# Fitting a minibinder to a helical face of a DUF4279 protein

The site on this DUF4279 domain-containing protein from Paraburkholderia is mostly helical, with greasy side chains set among charged and polar ones. A binder has to cover the hydrophobic surface while leaving those polar neighbours either a partner or access to water.

Target sequence: MSSHQCCLRGTLELRPNVDDQAVAHALGPLLDCRGKTYEKEVLEGAIDRTDAQTLHLSIDFWCTGGGYRIDEIDAAVESLGALVADGGYLELVDYDTGDTDAAITPYFVGETLRDRNLACVQYGLFQAEQWLTHRSEI

Starting binder, 63 residues: MSLVTKILEEKLKETGNIAEALKYLYQKGIITESNAFMVNDAFKELVEEGFSPEEIIEALAKQ

The two are predicted to dock like this:
Amino acid sequence: MSSHQCCLRGTLELRPNVDDQAVAHALGPLLDCRGKTYEKEVLEGAIDRTDAQTLHLSIDFWCTGGGYRIDEIDAAVESLGALVADGGYLELVDYDTGDTDAAITPYFVGETLRDRNLACVQYGLFQAEQWLTHRSEI
Amino acid sequence: MSLVTKILEEKLKETGNIAEALKYLYQKGIITESNAFMVNDAFKELVEEGFSPEEIIEALAKQ
């Protein structure tokens, strides 16, 4: 049985006064399916709230067989949409091949379709900026 | 404002068309084909929801 090592990562700007309980509730689907508590993820560095208005995520997990965690990711991303100050994005990084480029799937986070589409435009232009910088280094 | 956003803005002003502006970026090797399609679709949805192209560019510049 092959399994995929995956990481959901990114940084989101939160609305004022979003507390840890609200974040824990929004991430519930991903925490529950992995048998983790919010407090444990903070201790392990998967969740970082050092800056109270910033949520940094680096959540590792395994996808096996049909156990691709898409439903749990979708639910968490939707719930985080109510907590962000502006639209943002997270990346699902799939390290399946190990010695080739990882597959990256963006998830756009925002309360409204407008916020998510703006985040999508921002992501695509940011990727172009990173791509341009990489080529200039060659 | 990032260099890529500035180029997109200039080409959007020249052509009046987001798809042509993104095609320019793709043809110059600045953006991938898949990212150009993704951005084009999101941009069009924003316009359908009432954003002007100028408002979209301004929002990108603030972030």

All structures and outcomes here are computed, from models assessed where the two proteins meet, and none is measured. Each variant is built on and compared with the baseline, the best design so far. Replacements are always in the binder.

## 1. F to L at position 43

Replacing F with L at position 43 is expected to reduce affinity. In the binder's third helix, F43 only grazes target V121. L43 packs against it, while binder E45 loses its packing on target N117. Closer contact with V121 is evidently not enough, and the aromatic ring may help support the binder's own fold.

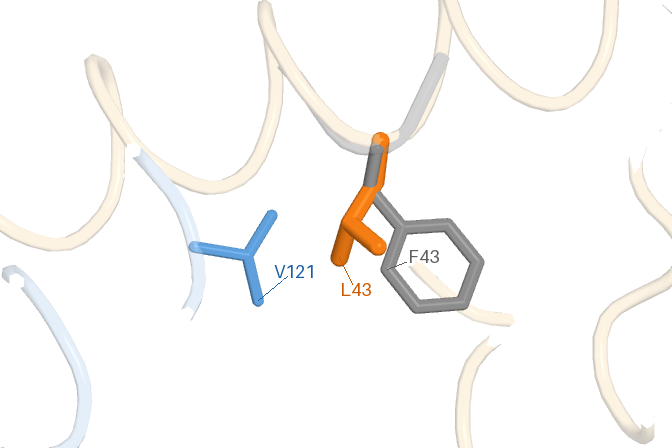
F to L at position 43 beside target V121, with the old side chain gray, the new one orange and target residues blue. Dashes in these pictures mark polar contacts in a single prediction; only those that persist from model to model count as bonds in the text.

## 2. A to T at position 42

With A to T at position 42, the variant is expected to be a much weaker binder. A42, in the third helix, rests against target N117 and C120, whereas the threonine version cannot be placed reliably. The space probably suits a methyl group better than a branched, polar side chain.

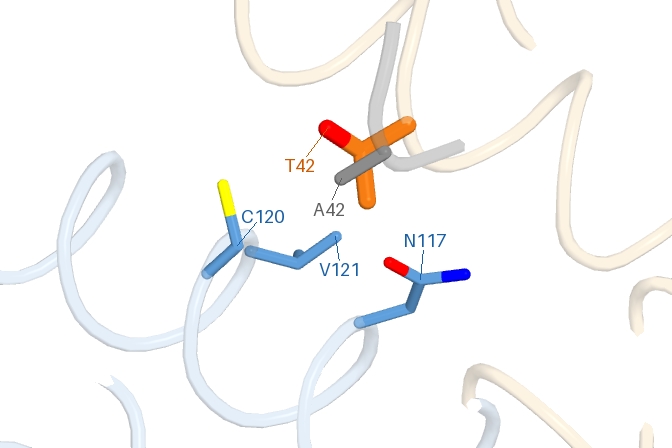
A to T at position 42, with target N117, C120 and V121.

## 3. E to A at position 45

Changing E to A at position 45 is expected to enhance affinity. E45, also in the third helix, packs on target N117 and hydrogen-bonds to it, while alanine hardly reaches it. The lost contacts do not explain the gain, though alanine is a good helix former. A45 joins the baseline.

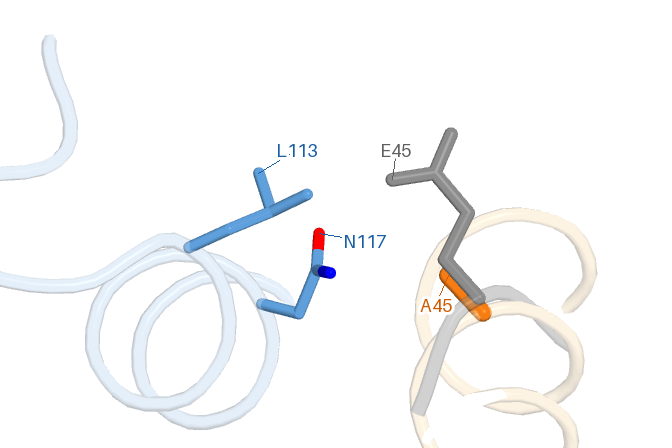
E to A at position 45, with target L113 and N117.

## 4. L to Y at position 8

L to Y at position 8 is expected to reduce affinity sharply. L8, in the first helix, meets target L125 in a simple hydrophobic pairing. With tyrosine, no dependable complex emerges, perhaps because the rigid ring and its hydroxyl fit poorly there.

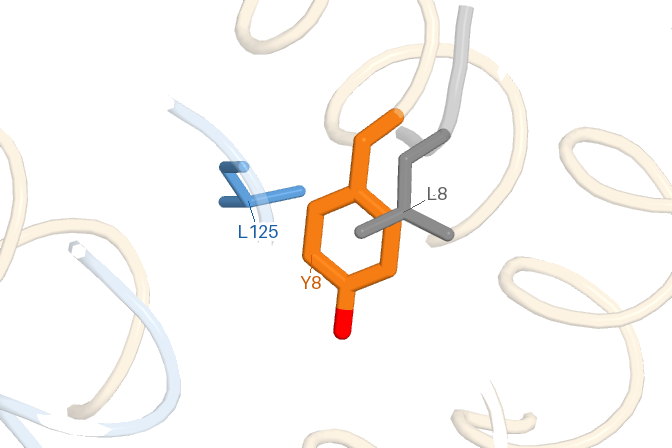
L to Y at position 8, next to target L125.

## 5. V to W at position 39

A far weaker binder is expected from V to W at position 39. V39 extends from the third helix onto target V121 and G124, and the tryptophan variant has no trustworthy binding position. Glycine lets a neighbouring helix come very close, so an indole likely has too little room.

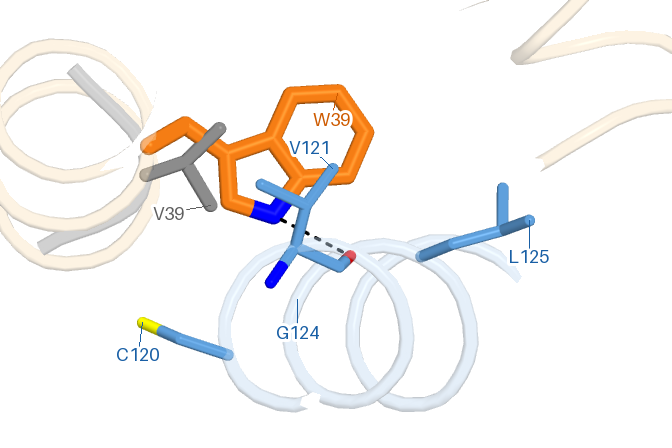
V to W at position 39, with target C120, V121, G124 and L125.

## 6. I to L at position 30, L to Y at 46, L to I at 60

Together, I to L at position 30, L to Y at 46 and L to I at 60 are expected to reduce affinity greatly. In the baseline, loop residue I30 skims target A128, W131 and R135. L46, in the third helix, lies on target R114, N117 and L118, and L60, in the fourth, on V121 and Q122. The variant's placement is uncertain, and the loss cannot be assigned to any one replacement.

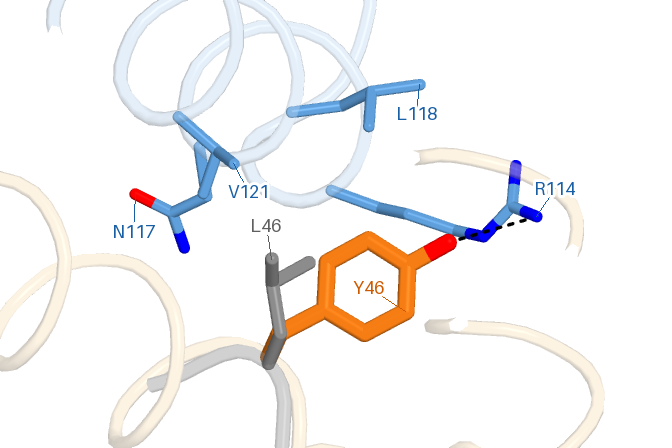
L to Y at position 46, with target R114, N117, L118 and V121.

## 7. V to I at position 4

The variant with V to I at position 4 is expected to be a weaker binder. V4, in the first helix, packs on target A128 and E129, and its backbone hydrogen-bonds to E129. Isoleucine keeps the packing and adds target L132, but the hydrogen bond disappears, as does binder L8's contact with target L125. The extra carbon may nudge the helix out of position.

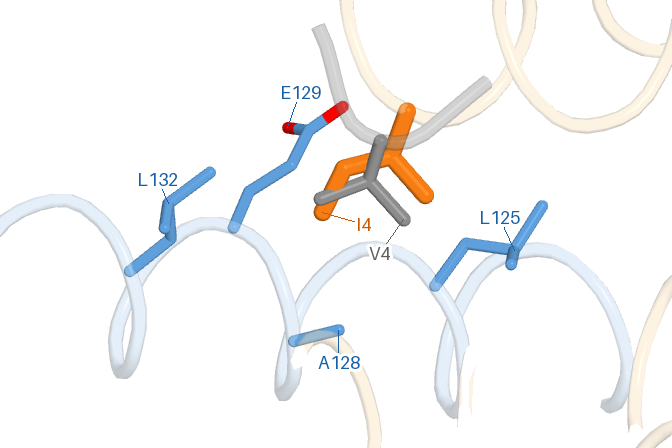
V to I at position 4, with target L125, A128, E129 and L132.

## 8. L to I at position 46

A large drop in affinity is expected from L to I at position 46. Leucine's packing on target R114, N117 and L118 gives way to an unreliable model of the complex. These residues are isomers, so shape is the likely issue: isoleucine branches nearer the backbone and is less comfortable in a helix.

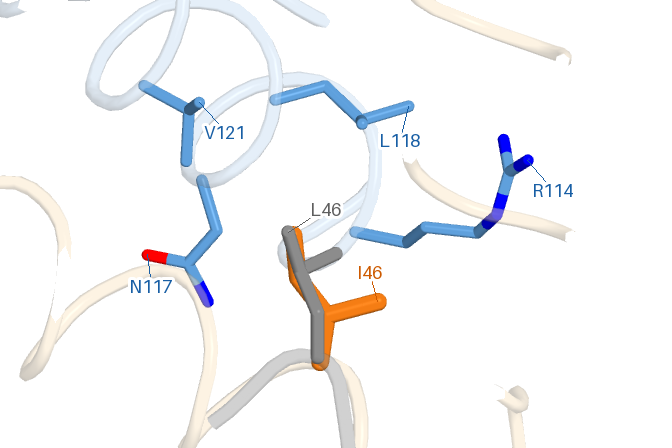
L to I at position 46, with target R114, N117, L118 and V121.

## 9. K to R at position 28, N to Q at 35, L to F at 46

Combining K to R at position 28, N to Q at 35 and L to F at 46 is expected to give a much weaker binder. K28, in the second helix, lightly touches target R135, and N35, in the third, brushes target G124 and Q127. No convincing arrangement is found after the changes. Losing L46 from target R114, N117 and L118 is a plausible cause given variant 8, but phenylalanine is not tested alone.

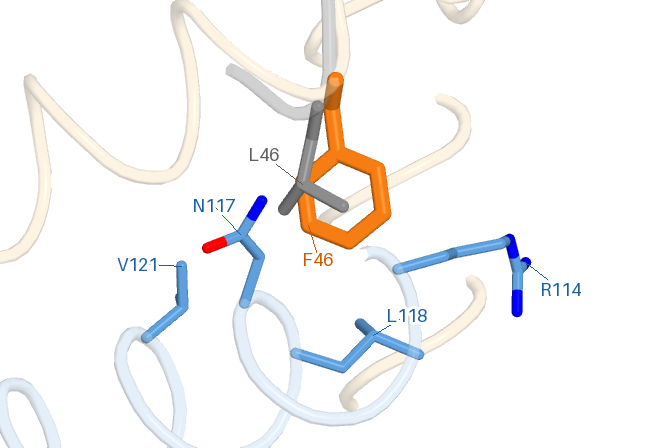
L to F at position 46, with target R114, N117, L118 and V121.

## 10. E to Y at position 49

E to Y at position 49 is expected to reduce affinity. Both side chains pack on target R114 from the end of the third helix, so the contacts alone do not explain this. Removing a negative charge beside an arginine is one possible reason.

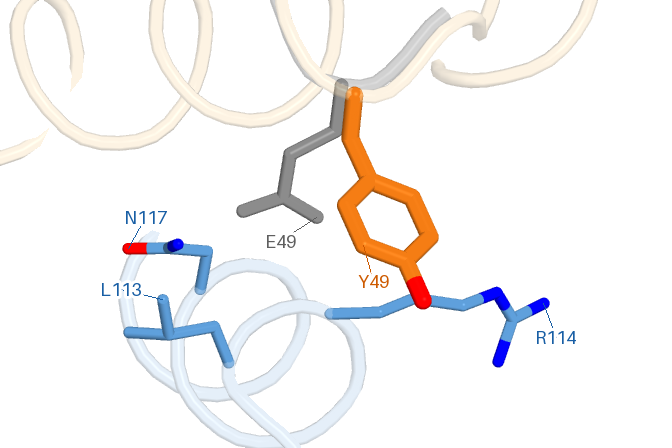
E to Y at position 49, with target L113, R114 and N117.

## 11. F to M at position 51

A stronger binder is expected from F to M at position 51. In the loop after the third helix, F51 packs on target R114. Methionine keeps that contact and also reaches target L118, although binder A59 loses its packing there. A flexible chain may follow this surface better than a flat ring. M51 is carried forward.

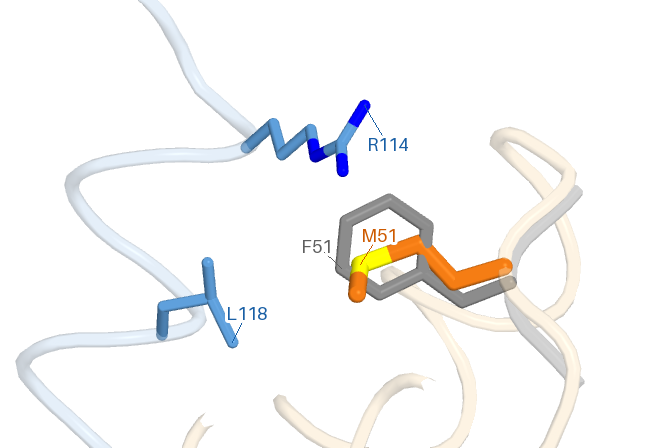
F to M at position 51, with target R114 and L118.

## 12. A to F at position 42

Replacing A with F at position 42 is expected to reduce affinity severely. F42 still packs on target N117 and C120, but its surroundings rearrange. Binder V39 trades target V121 for L125, binder L3 leaves target L132, and binder M51 leaves target L118. New contacts from binder N35 to target A128 and binder E49 to target N117 do not compensate. As with threonine, crowding seems likely.

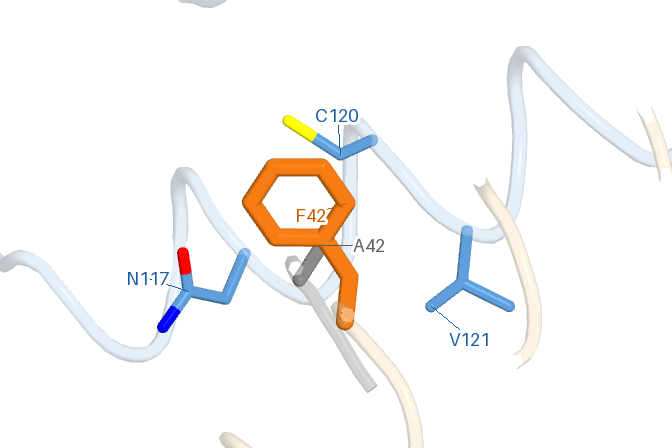
A to F at position 42, with target N117, C120 and V121.

## 13. M to K at position 38

M to K at position 38 is expected to yield a weaker binder. From the third helix, M38 covers target F108, C120 and Y123, while lysine retains only a glancing contact with C120. Binder N35 gains a hydrogen bond to the backbone of target G124, but this nonpolar, aromatic patch probably suits a thioether better than a charged amine.

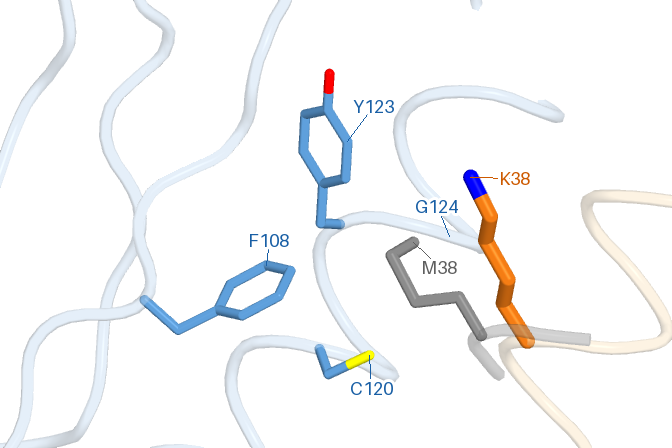
M to K at position 38, with target F108, C120, Y123 and G124.

## 14. A to E at position 45

Changing A back to E at position 45 is expected to leave affinity about the same. Where alanine just grazes target N117, glutamate hydrogen-bonds to it and packs on both it and target L113. Binder V4 also picks up target L125. Read with variant 3, this suggests that the hydrogen bond adds little and that alanine's advantage depends on context. The baseline keeps A45.

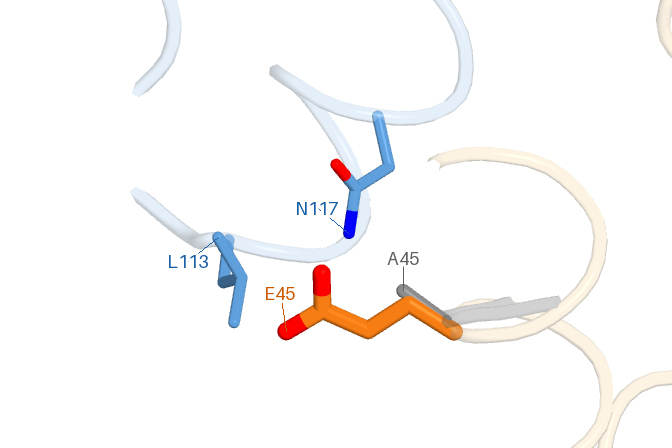
A to E at position 45, with target L113 and N117.

## 15. F to W at position 43, E to D at 49, L to V at 60

The combination of F to W at position 43, E to D at 49 and L to V at 60 is expected to enhance affinity. W43 packs on target V121, which F43 scarcely reaches. E49 packs on target R114 and hydrogen-bonds to that residue's backbone, whereas D49 forms a salt bridge with R114 and a hydrogen bond through its own backbone. V60 keeps leucine's contacts with target V121 and Q122, and binder A59 returns to target L118.

The charge pairing and added packing could both help, but their effects are not separated. All three replacements enter the baseline.

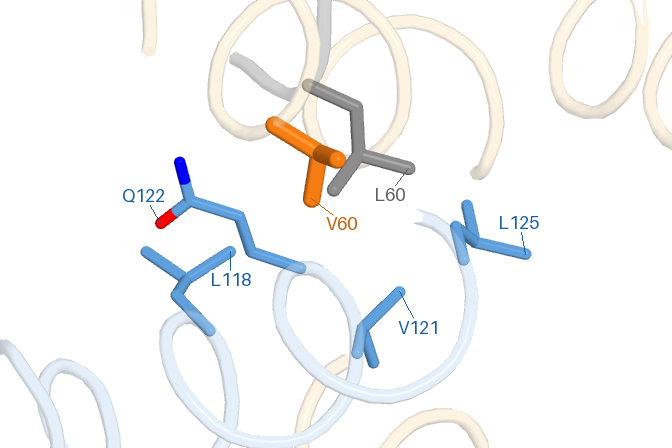
L to V at position 60, with target L118, V121, Q122 and L125.

## 16. G to A at position 29, I to V at 56, V to H at 60

With G to A at position 29, I to V at 56 and V to H at 60, a far weaker binder is expected. The loop backbone at G29 hydrogen-bonds to target W131 and R135, but A29 merely brushes W131. In the fourth helix, position 56 swaps a faint contact with target L118 for one with V121, and H60 packs on target Q122 and L125, giving up V121.

The binder shifts, losing the backbone hydrogen bonds from its V4 to target E129 and its D49 to target R114. The loop may need glycine's flexibility, or histidine may fit poorly; the combination cannot tell us which.

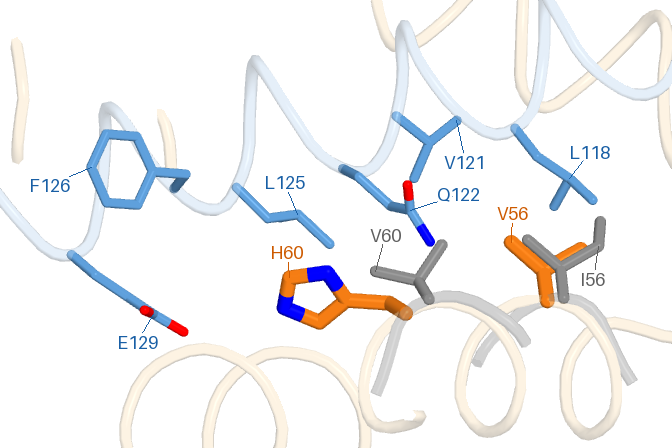
V to H at position 60 and I to V at 56, with target L118, V121, Q122, L125, F126 and E129.

## What this target wants from a binder

The best design is variant 15, carrying W43, A45, D49, M51 and V60. Its interface is confidently modelled, and it is expected to be a much stronger binder than the starting design.

Final sequence: MSLVTKILEEKLKETGNIAEALKYLYQKGIITESNAFMVNDAWKALVEDGMSPEEIIEAVAKQ

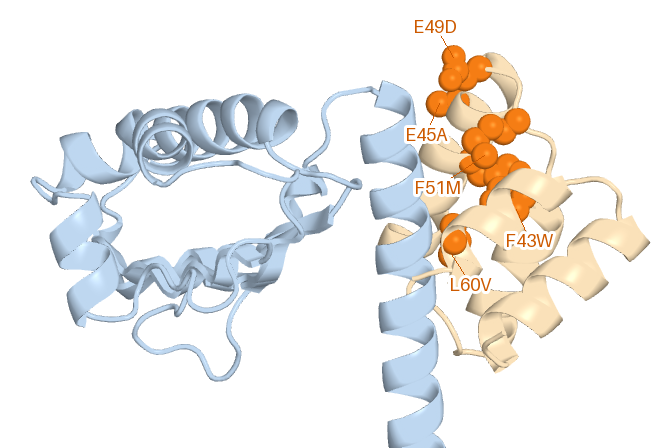
The final complex, with the target pale blue, the binder pale orange and side chains that differ from the start as orange spheres.

The predictions favor closely fitted hydrophobic side chains along the target helix. On the binder, that means a small alanine at 42 against target N117 and C120, valine at 39 over V121 and G124, and leucine at 46 against R114, N117 and L118. The first helix is best served by V4 at target A128 and E129 and by L8 at target L125. Methionine is preferred at 38, facing target F108, C120 and Y123, and at 51, spanning R114 and L118.

Polar contacts hold the ends of the modelled site, with binder D49 paired to target R114 and the backbones of binder K28 and G29 bonded to target R135, G29 also to W131. D49, W43 and V60 are supported only as a set, and position 45 accepts alanine or glutamate.

The predictions argue against extra bulk at binder positions 4, 8, 39 and 42, isoleucine at 46, lysine at 38, leucine at 43 and tyrosine at 49. They favor preserving the overall fit, since an added contact does not reliably raise expected affinity.